# Nanobody substitutions against a Thermodesulfobacteriota nucleotidyltransferase domain

The surface this nanobody covers combines a leucine-rich helical patch with a neighboring strand, where acidic and hydrophobic side chains alternate. It belongs to a nucleotidyltransferase domain-containing protein from Thermodesulfobacteriota. All structures and outcomes here come from computer prediction, and real binding may differ.

Target sequence: MGLPEDLRRQLEAYFAEKEGVRRVILFGSRATSQATCRSDVDLLIVIDEKLPYLERLEKFCDLLLKFPTFEWDLLVWTEEELSKGKDRPFMREILKEGQVIYEREEKS

Starting nanobody: QVQLQESGGGLVQPGGSLRLSCAASGDIRRFLAVGWYRQSPGKQRELVATIDRYGGTYHVYSVKGRFTISRENAKNAWYLQMNSLKPEDTGVYYCHAIDNRLQKSWGQGTQVTVSS

The two are predicted to dock like this:
């Protein structure tokens, strides 16, 4: 089921404008064939800068303004935190079944 | 709208302990993260600690090792255990949450006073 194609393109543009986002991984029922139109949008957002966790979430609160009909499950980790946690069962499921929906382009 | 209410503040001597509680009017499993902020007179509100829905915790440097945040989904509550309190910890402590619609909620605050 995944994401509607228009939403996927809009999310890619949205994250391309955000400072310090390395990649975004869709997980949960929308990454597997189990989603309904009422399922949460479950995202793992991989960021550059280590910030207090509520501050990380606050950077993305404008998703509500842009996509007011969706419910979000956001997990916002640095690359270091992801690497240290990749063997935990929860994280292994995300990395196994998740879909990369945005990845920052390397330039110059 | 989820409402948040702090309790457990008060007056304590340096080196003492307090445990703050935040009670929510709704199911806190919908919160992506919860936490505590504090505000000293004349200063901006600052983050103290957070806990995400997967159990990850963050504590600012000045409280690390002394304060511990915890979360009890069954009781719709989270807590801040504050040990080895210092006069610098004096302020109004607010609980804070962000839900799965990215809406933010604040409590009204509880006073913590550490008097030498």
């Amino acid at each position: 089921m995944g994401l509607p194609e228009d939403l996927r393109r809009q999310l890619e543009a949205y994250f391309a404008e955000k400072e310090g986002v390395r990649r975004v991984i869709l997980f949960g029922s929308r990454a597997t064939s189990q989603a309904t139109c009422r399922s949460d949008v479950d995202l793992l957002i991989v960021i550059d800068e280590k910030l207090p966790y509520l501050e990380r979430l606050e950077k993305f609160c404008d998703l509500l303004l842009k996509f007011p009909t969706f419910e979000w499950d956001l997990l916002v980790w640095t690359e270091e935190e992801l690497s240290k946690g990749k063997d935990r069962p929860f994280m292994r499921e995300i990395l196994k079944e998740g879909q990369v929906i945005y990845e920052r382009e390397e330039k110059s | 709208q989820v409402q948040l209410q702090e309790s457990g503040g008060g007056l304590v001597q340096p080196g003492g302990s307090l445990r703050l509680s935040c009670a929510a009017s709704g199911d806190i499993r919908r919160f992506l993260a919860v936490g505590w902020y504090r505000q000293s007179p004349g200063k901006q509100r600052e983050l103290v600690a957070t806990i995400d829905r997967y159990g990850g915790t963050y504590h600012v440097y000045s409280v690390k090792g002394r304060f511990t945040i915890s979360r009890e989904n069954a009781k719709n509550a989270w807590y801040l255990q504050m040990n080895s309190l210092k006069p610098e910890d004096t302020g109004v402590y607010y609980c804070h949450a962000i839900d799965n619609r990215l809406q933010k909620s604040w409590g009204q605050g509880t006073q913590v006073t550490v008097s030498s």

Numbering is sequential along each chain, with no antibody scheme. Target residues are always marked as such, and the rest are the binder's. Each round modifies the best design so far, the incumbent, and is compared with it.

## CDR3 and the other loops along the target's helix and strand

Round 1 makes K104R in CDR3, and predicted binding is reduced. Lys104 lies against target Glu58 on the helix. Arginine keeps the positive charge, yet the variant cannot be placed reliably on the target, and the contacts offer no explanation. The starting design stays.

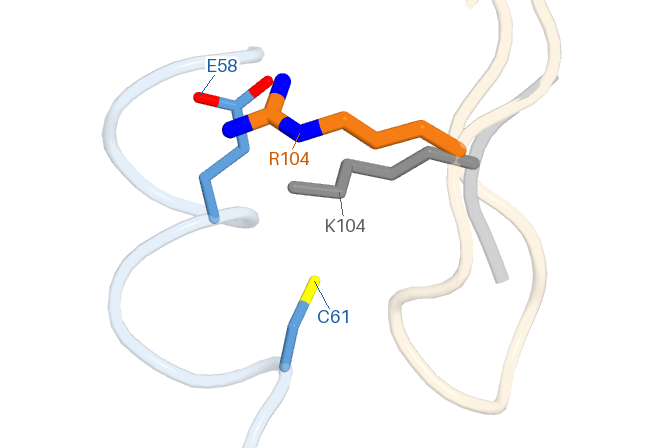
K104R overlaid on the earlier pose near target Glu58 and Cys61, with the old side chain gray, the new one orange and target residues blue. Throughout, dashed lines are the polar contacts of just the one model drawn; the text goes by what most predictions agree on, which may be fewer bonds.

Round 2 combines R53G in CDR2 with N100S in CDR3 and ranks lower. Arg53 forms a salt bridge with target Asp73, while Asn100 hydrogen-bonds to target Glu71 and pairs its backbone with target Trp72. The variant's pose is uncertain. Removing a charge and shortening a polar side chain could each loosen the hold on the strand.

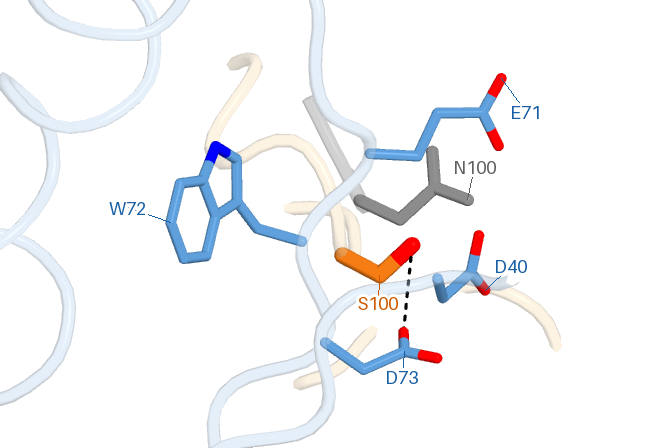
N100S with target Asp40, Glu71, Trp72 and Asp73.

With V34L in CDR1, round 3 is predicted to bind worse. Val34 has no consistent contact with the target, and the leucine version yields no dependable complex. Any effect is probably indirect, perhaps through packing within the nanobody.

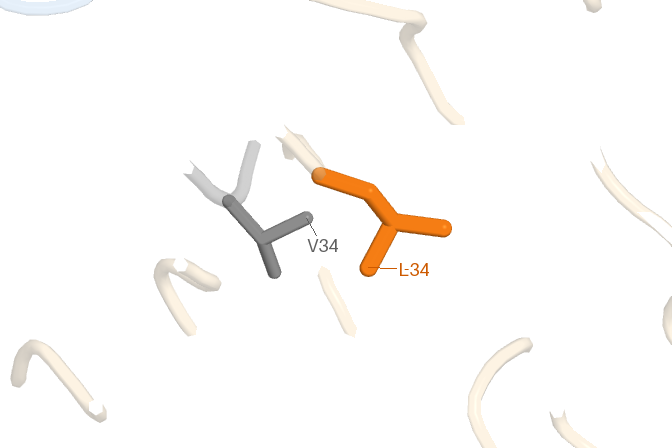
V34L, with no target residue near enough to draw.

Round 4 pairs L32N in CDR1 with K104R and comes out far ahead in the prediction. Leu32 rests against target Leu57, Asp73 and Leu74, whereas Asn32 hydrogen-bonds to the backbone of target Trp72 and Leu74. A short amide can satisfy exposed strand backbone groups, which leucine cannot do. Arg104 adds a salt bridge to target Glu58. Elsewhere, His96 hydrogen-bonds to that same glutamate, Arg53 pairs with target Asp40, and framework Leu47 meets target Leu54.

Since K104R alone ranks lower, Asn32 is the likelier source of the gain, although the two could depend on each other. Both are carried forward in the new incumbent.

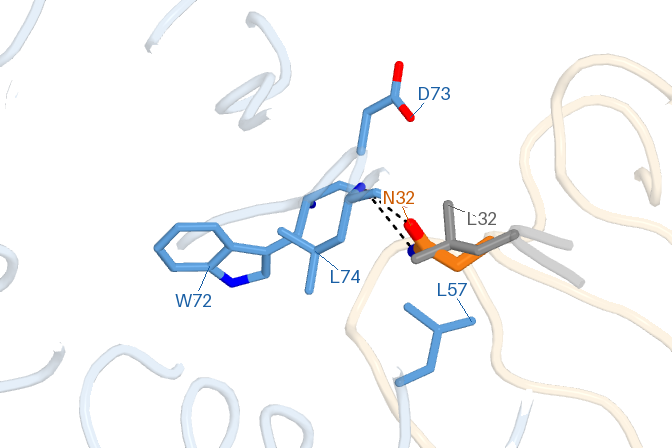
L32N beside target Leu57, Trp72, Asp73 and Leu74.

In round 5, H96N + R104N in CDR3 leaves predicted binding much weaker. His96 touches target Leu54, and both original residues engage target Glu58, by a hydrogen bond and a salt bridge respectively. No trustworthy pose emerges. The short, neutral asparagines may serve that carboxylate poorly, but their separate effects are unknown.

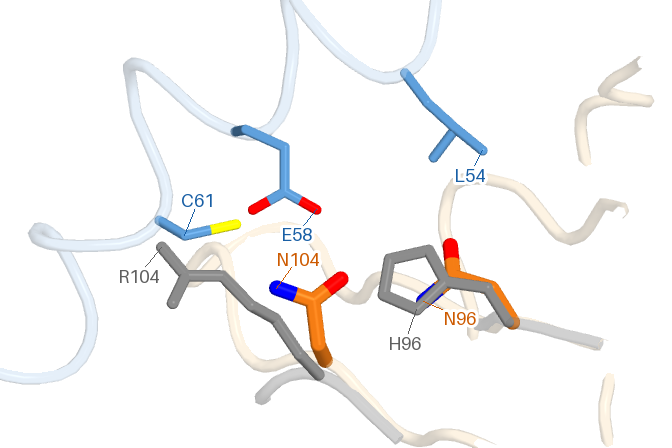
H96N + R104N laid onto the earlier pose, with target Leu54, Glu58 and Cys61.

Round 6, N32Q + R104Y, ranks far lower. Glutamine keeps the amide of Asn32 but adds a carbon, which may spoil its fit to the target backbone. Tyrosine cannot reproduce the Arg104 salt bridge to target Glu58. The complex is too uncertain to show which matters more.

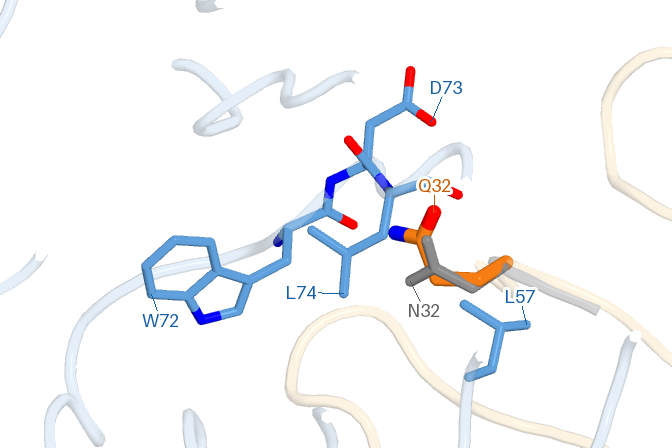
N32Q superimposed on the earlier pose near target Leu57, Trp72, Asp73 and Leu74.

Round 7 makes A33G in CDR1, and predicted binding is essentially unchanged. The Ala33 methyl sits against target Leu54, while glycine only grazes target Leu54 and Leu57. New contacts from Asn32 to target Leu57 and from Ile98 to target Glu58 may compensate. The incumbent keeps alanine.

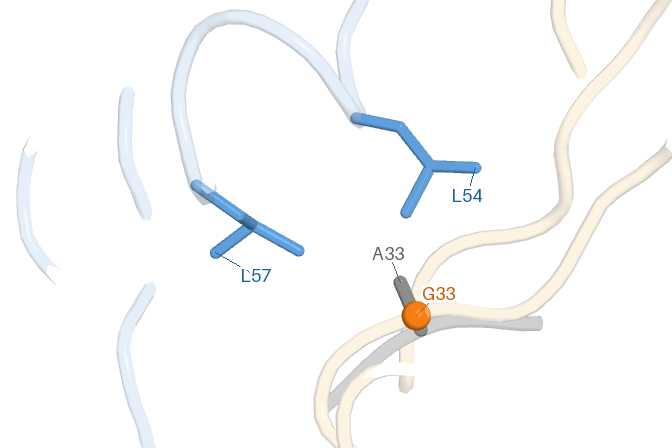
A33G next to target Leu54 and Leu57.

Round 8 joins R30E in CDR1 to L102V in CDR3 and is predicted to bind much worse. Arg30 forms salt bridges with target Asp40 and Glu71, so glutamate would bring like charges together. Leu102 nestles among target Cys61, Leu63, Trp72 and Leu74, where the shorter valine may leave a gap. Either could explain why the variant finds no convincing placement.

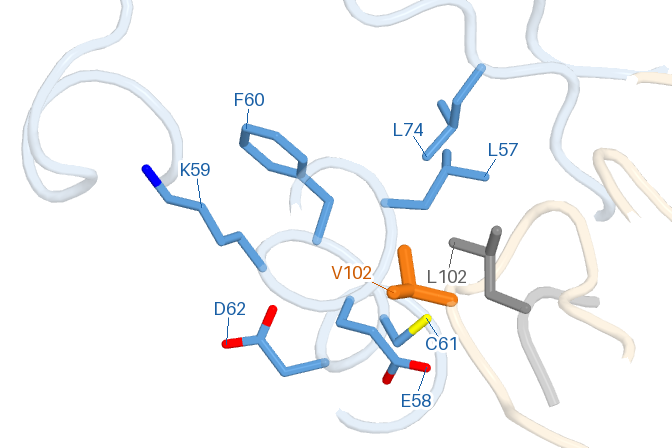
L102V overlaid on the earlier pose, with nearby target residues including Leu57, Phe60, Cys61 and Leu74.

## CDR2 and CDR1, from the start of the helix to the acidic patch

For round 9, Y58E in CDR2, predicted binding is improved. The binder's Tyr58 leans against target Tyr53, and its replacement, binder Glu58, hydrogen-bonds to that residue's backbone. A carboxylate suits the start of a helix, where backbone NH groups often lack partners, and this may account for the gain. Ile98 also picks up contact with the target's own Glu58. The incumbent now carries L32N + Y58E + K104R.

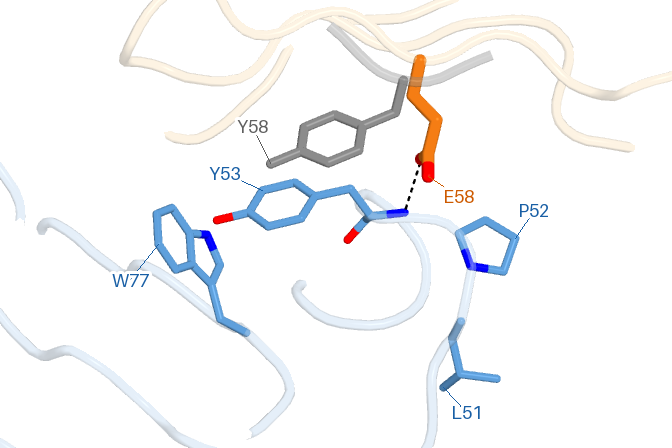
Y58E with target Leu51, Pro52, Tyr53 and Trp77.

Round 10 tests A33M in CDR1 with Y54D in CDR2 and falls far behind in the prediction. Ala33 sits close to target Leu54, possibly leaving little room for methionine. Tyr54 hydrogen-bonds to target Asp73 and lies against target Leu75 and Phe90, so aspartate would remove a ring and put one acid near another. With the pose unresolved, neither substitution can be singled out.

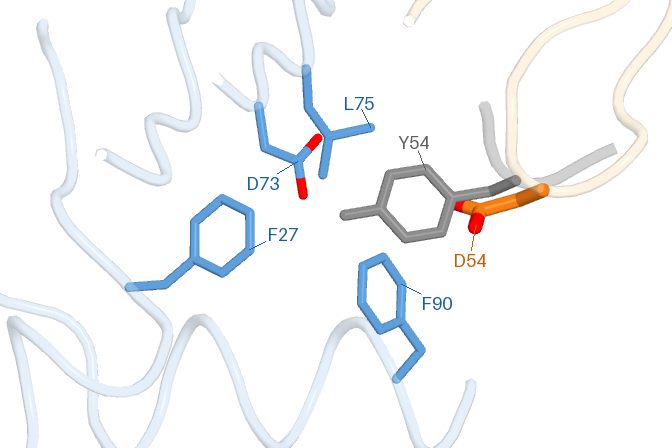
Y54D laid onto the earlier pose beside target Phe27, Asp73, Leu75 and Phe90.

R53Y in CDR2, round 11, ranks much lower. Arg53 forms salt bridges with target Asp40 and Asp73 and hydrogen-bonds to the backbone of target Trp72. The binder's new tyrosine makes no lasting contact. Arg30 also loses its salt bridges, and Asn32 its bond to target Trp72. New contacts appear around the helix, including Leu47 with target Glu55 and Leu102 with target Leu64, but evidently do not compensate. Arg53 seems to hold this side of the interface together.

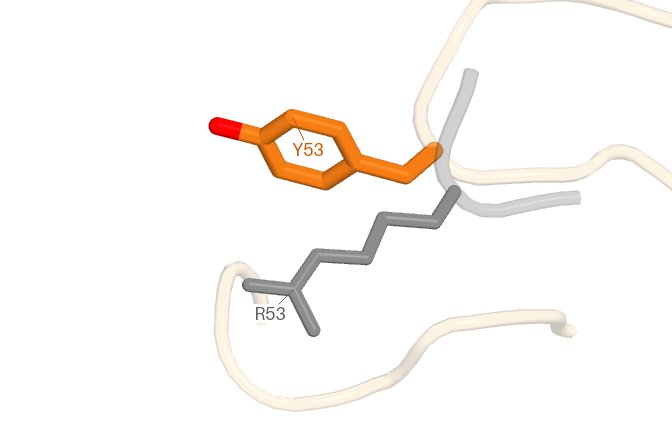
R53Y with the old binder laid onto the new pose and no target residue close enough to show.

Round 12 makes R30N in CDR1 and ranks about level with the incumbent. The salt bridges to target Asp40 and Glu71 disappear, and Asn30 finds no regular partner, while binder Glu58 gains contact with target Pro52. These bridges appear dispensable, perhaps because exposed charges are about as well satisfied by water. Arg30 is retained.

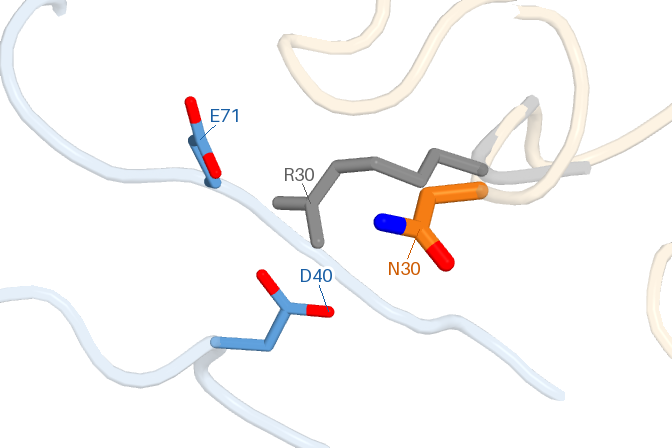
R30N near target Asp40 and Glu71.

With Y54V in CDR2, round 13 has weaker predicted binding. Valine only brushes target Leu75 and Trp77, giving up the tyrosine's hydrogen bond to target Asp73 and its contact with target Phe90. Arg53 now touches target Leu75 but loses its links to target Asp40 and the Trp72 backbone, and Leu47 leaves target Leu54. A small hydrophobic side chain seems an inadequate substitute.

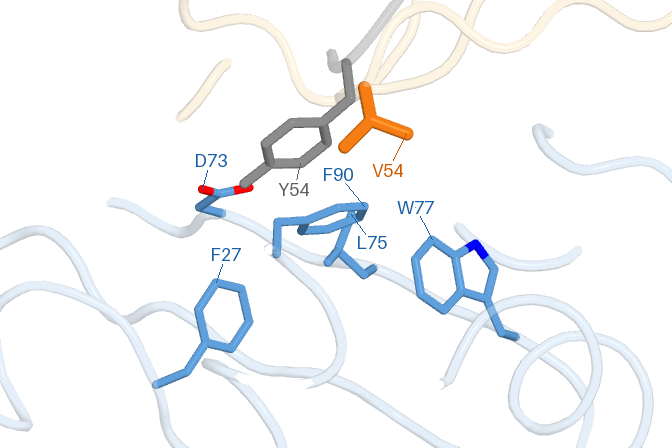
Y54V among target Phe27, Asp73, Leu75, Trp77 and Phe90.

Round 14 tries Y54F and also comes out behind in the prediction. Phenylalanine preserves the ring contacts with target Leu75 and Phe90 but cannot hydrogen-bond to target Asp73. Asn32 gains contact with target Leu57, while Arg53 again loses target Asp40 and the Trp72 backbone. Because only the hydroxyl is removed, this suggests that it matters, both directly and perhaps by helping position the neighboring arginine.

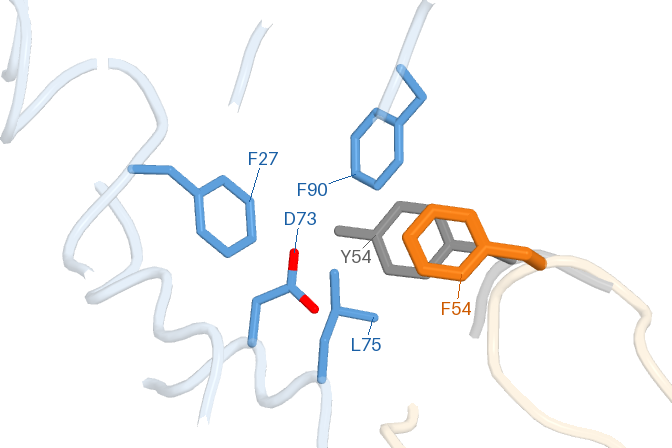
Y54F with target Phe27, Asp73, Leu75 and Phe90.

In round 15, R30L + Y54F, predicted binding is greatly reduced. Phe54 again keeps its hydrophobic partners without the hydrogen bond, and Leu30 has no stable contact in place of the arginine's salt bridges. Asn32 loses its bond to target Trp72, Arg53 its bridge to target Asp40, and Leu47 its contact with target Leu54. Asn32 and Leu102 pick up target Leu57 and Leu64 respectively.

The drop exceeds that of Y54F alone, so R30L appears to add a cost. Since asparagine is tolerated at position 30, leucine may be too hydrophobic for that spot, or the salt bridges may matter more once the tyrosine hydroxyl is gone.

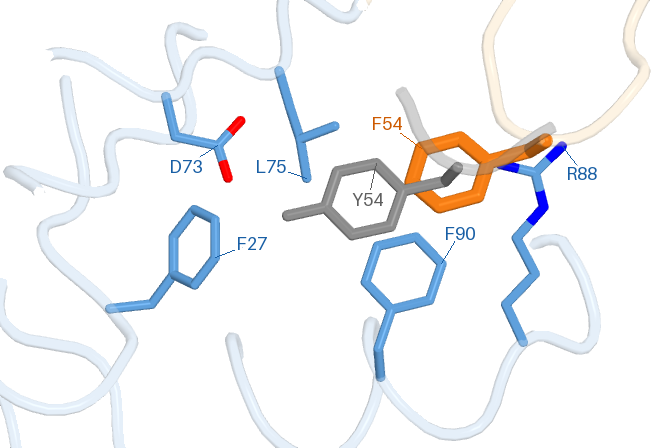
Y54F beside target Phe27, Asp73, Leu75, Arg88 and Phe90.

## CDR3 and CDR2 at the strand and the adjoining helix

Round 16 introduces N100L + R101N in CDR3 and is predicted to bind far worse. Leu100 only skims target Trp72 and Asp73, losing the asparagine's hydrogen bond to target Glu71 and its backbone pairing with target Trp72. Arg101 reaches target Leu64 and bonds to the backbone of target Pro68, whereas Asn101 simply rests against target Glu71. Arg53 also loses its backbone bond, and Leu47 parts from target Leu54. The loss of polar anchoring is a plausible cause, though it cannot be assigned to one substitution.

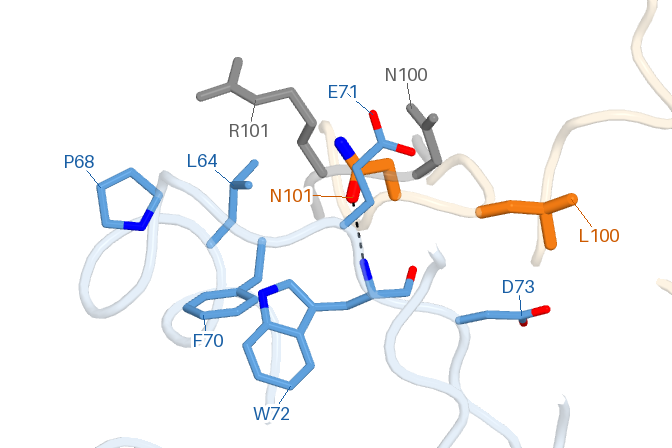
N100L + R101N with target Leu64, Pro68, Phe70, Glu71, Trp72 and Asp73.

Round 17 combines Y54E in CDR2 with N100S in CDR3, and it ranks far lower. Binder Glu54 keeps none of the tyrosine's contacts. Ser100 hydrogen-bonds to target Asp73 instead of Glu71, and its backbone pairs with target Leu74 instead of Trp72, suggesting that the loop slides along the strand. Ala33 gains target Tyr53, but Arg30 loses its salt bridges and Leu47 loses target Leu54. Repulsion between the new glutamate and target Asp73 may contribute, though neither substitution is tested alone.

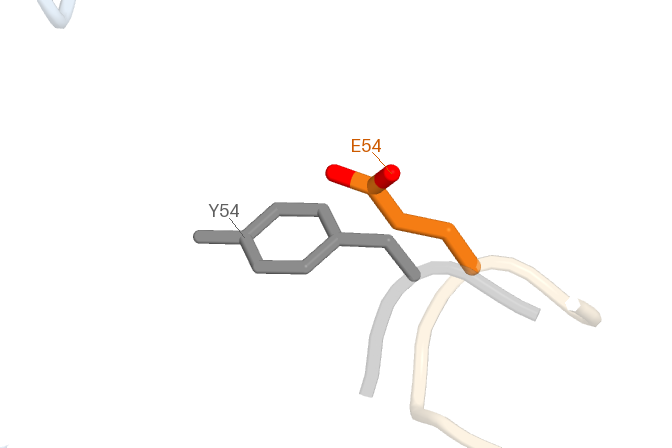
Y54E with the old binder superimposed on the new pose and no target residue within drawing range.

Round 18 makes the reversion R104K in CDR3, and predicted binding stays about the same. Lysine still lies along target Glu58 and Cys61, without the arginine's salt bridge. Leu47 loses contact with target Leu54, and Ile98 with target Glu58. Arginine thus seems to offer little over lysine here, which supports Asn32 as the main contributor in round 4. The incumbent is kept.

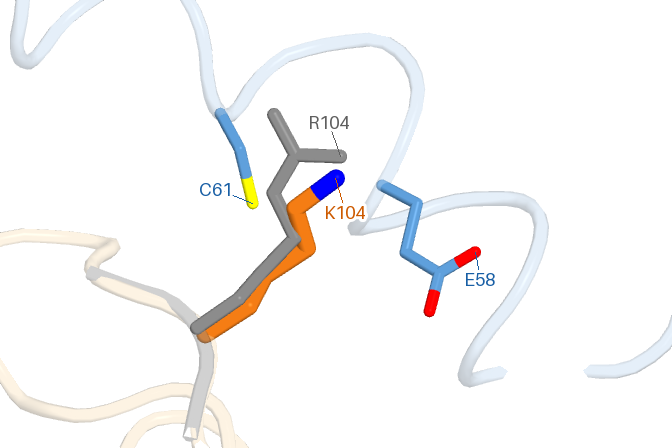
R104K beside target Glu58 and Cys61.

## The whole interface

The best design is the round 9 incumbent, L32N + Y58E + K104R. It ranks far higher than the starting nanobody, and its interface is predicted with confidence.

Final nanobody: QVQLQESGGGLVQPGGSLRLSCAASGDIRRFNAVGWYRQSPGKQRELVATIDRYGGTEHVYSVKGRFTISRENAKNAWYLQMNSLKPEDTGVYYCHAIDNRLQRSWGQGTQVTVSS

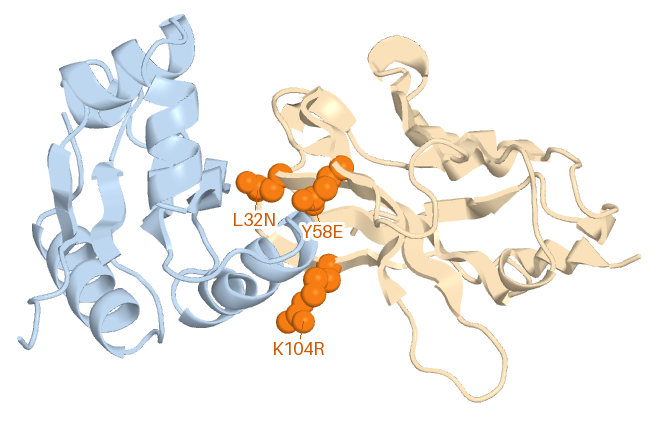
The final complex, with the target pale blue, the binder pale orange and the side chains that differ from the start as orange spheres.

For this target, the predictions favor polar side chains that engage exposed backbone: Asn32 at target Trp72 and Leu74, and binder Glu58 at target Tyr53. They also favor Arg53 facing target Asp40 and Asp73, and Tyr54, whose ring covers target Leu75 and Phe90 while its hydroxyl bonds to target Asp73.

The hydrophobic patch around target Leu54, Leu57 and Leu74 is covered by residues including Leu47, Ile98 and Leu102, with His96, Asn100 and Arg101 supplying hydrogen bonds nearby. These look worth keeping, although none is varied alone. There is some latitude for alanine or glycine at 33, arginine or asparagine at 30 and, alongside the other retained substitutions, arginine or lysine at 104.

The predictions disfavor tyrosine at 53, losing the ring or hydroxyl at 54, and leucine at 34. On the weaker evidence of paired substitutions, they also argue against acids at 30 or 54, leucine at 30 or 100, longer side chains at 32 or 33, and neutral ones at 104.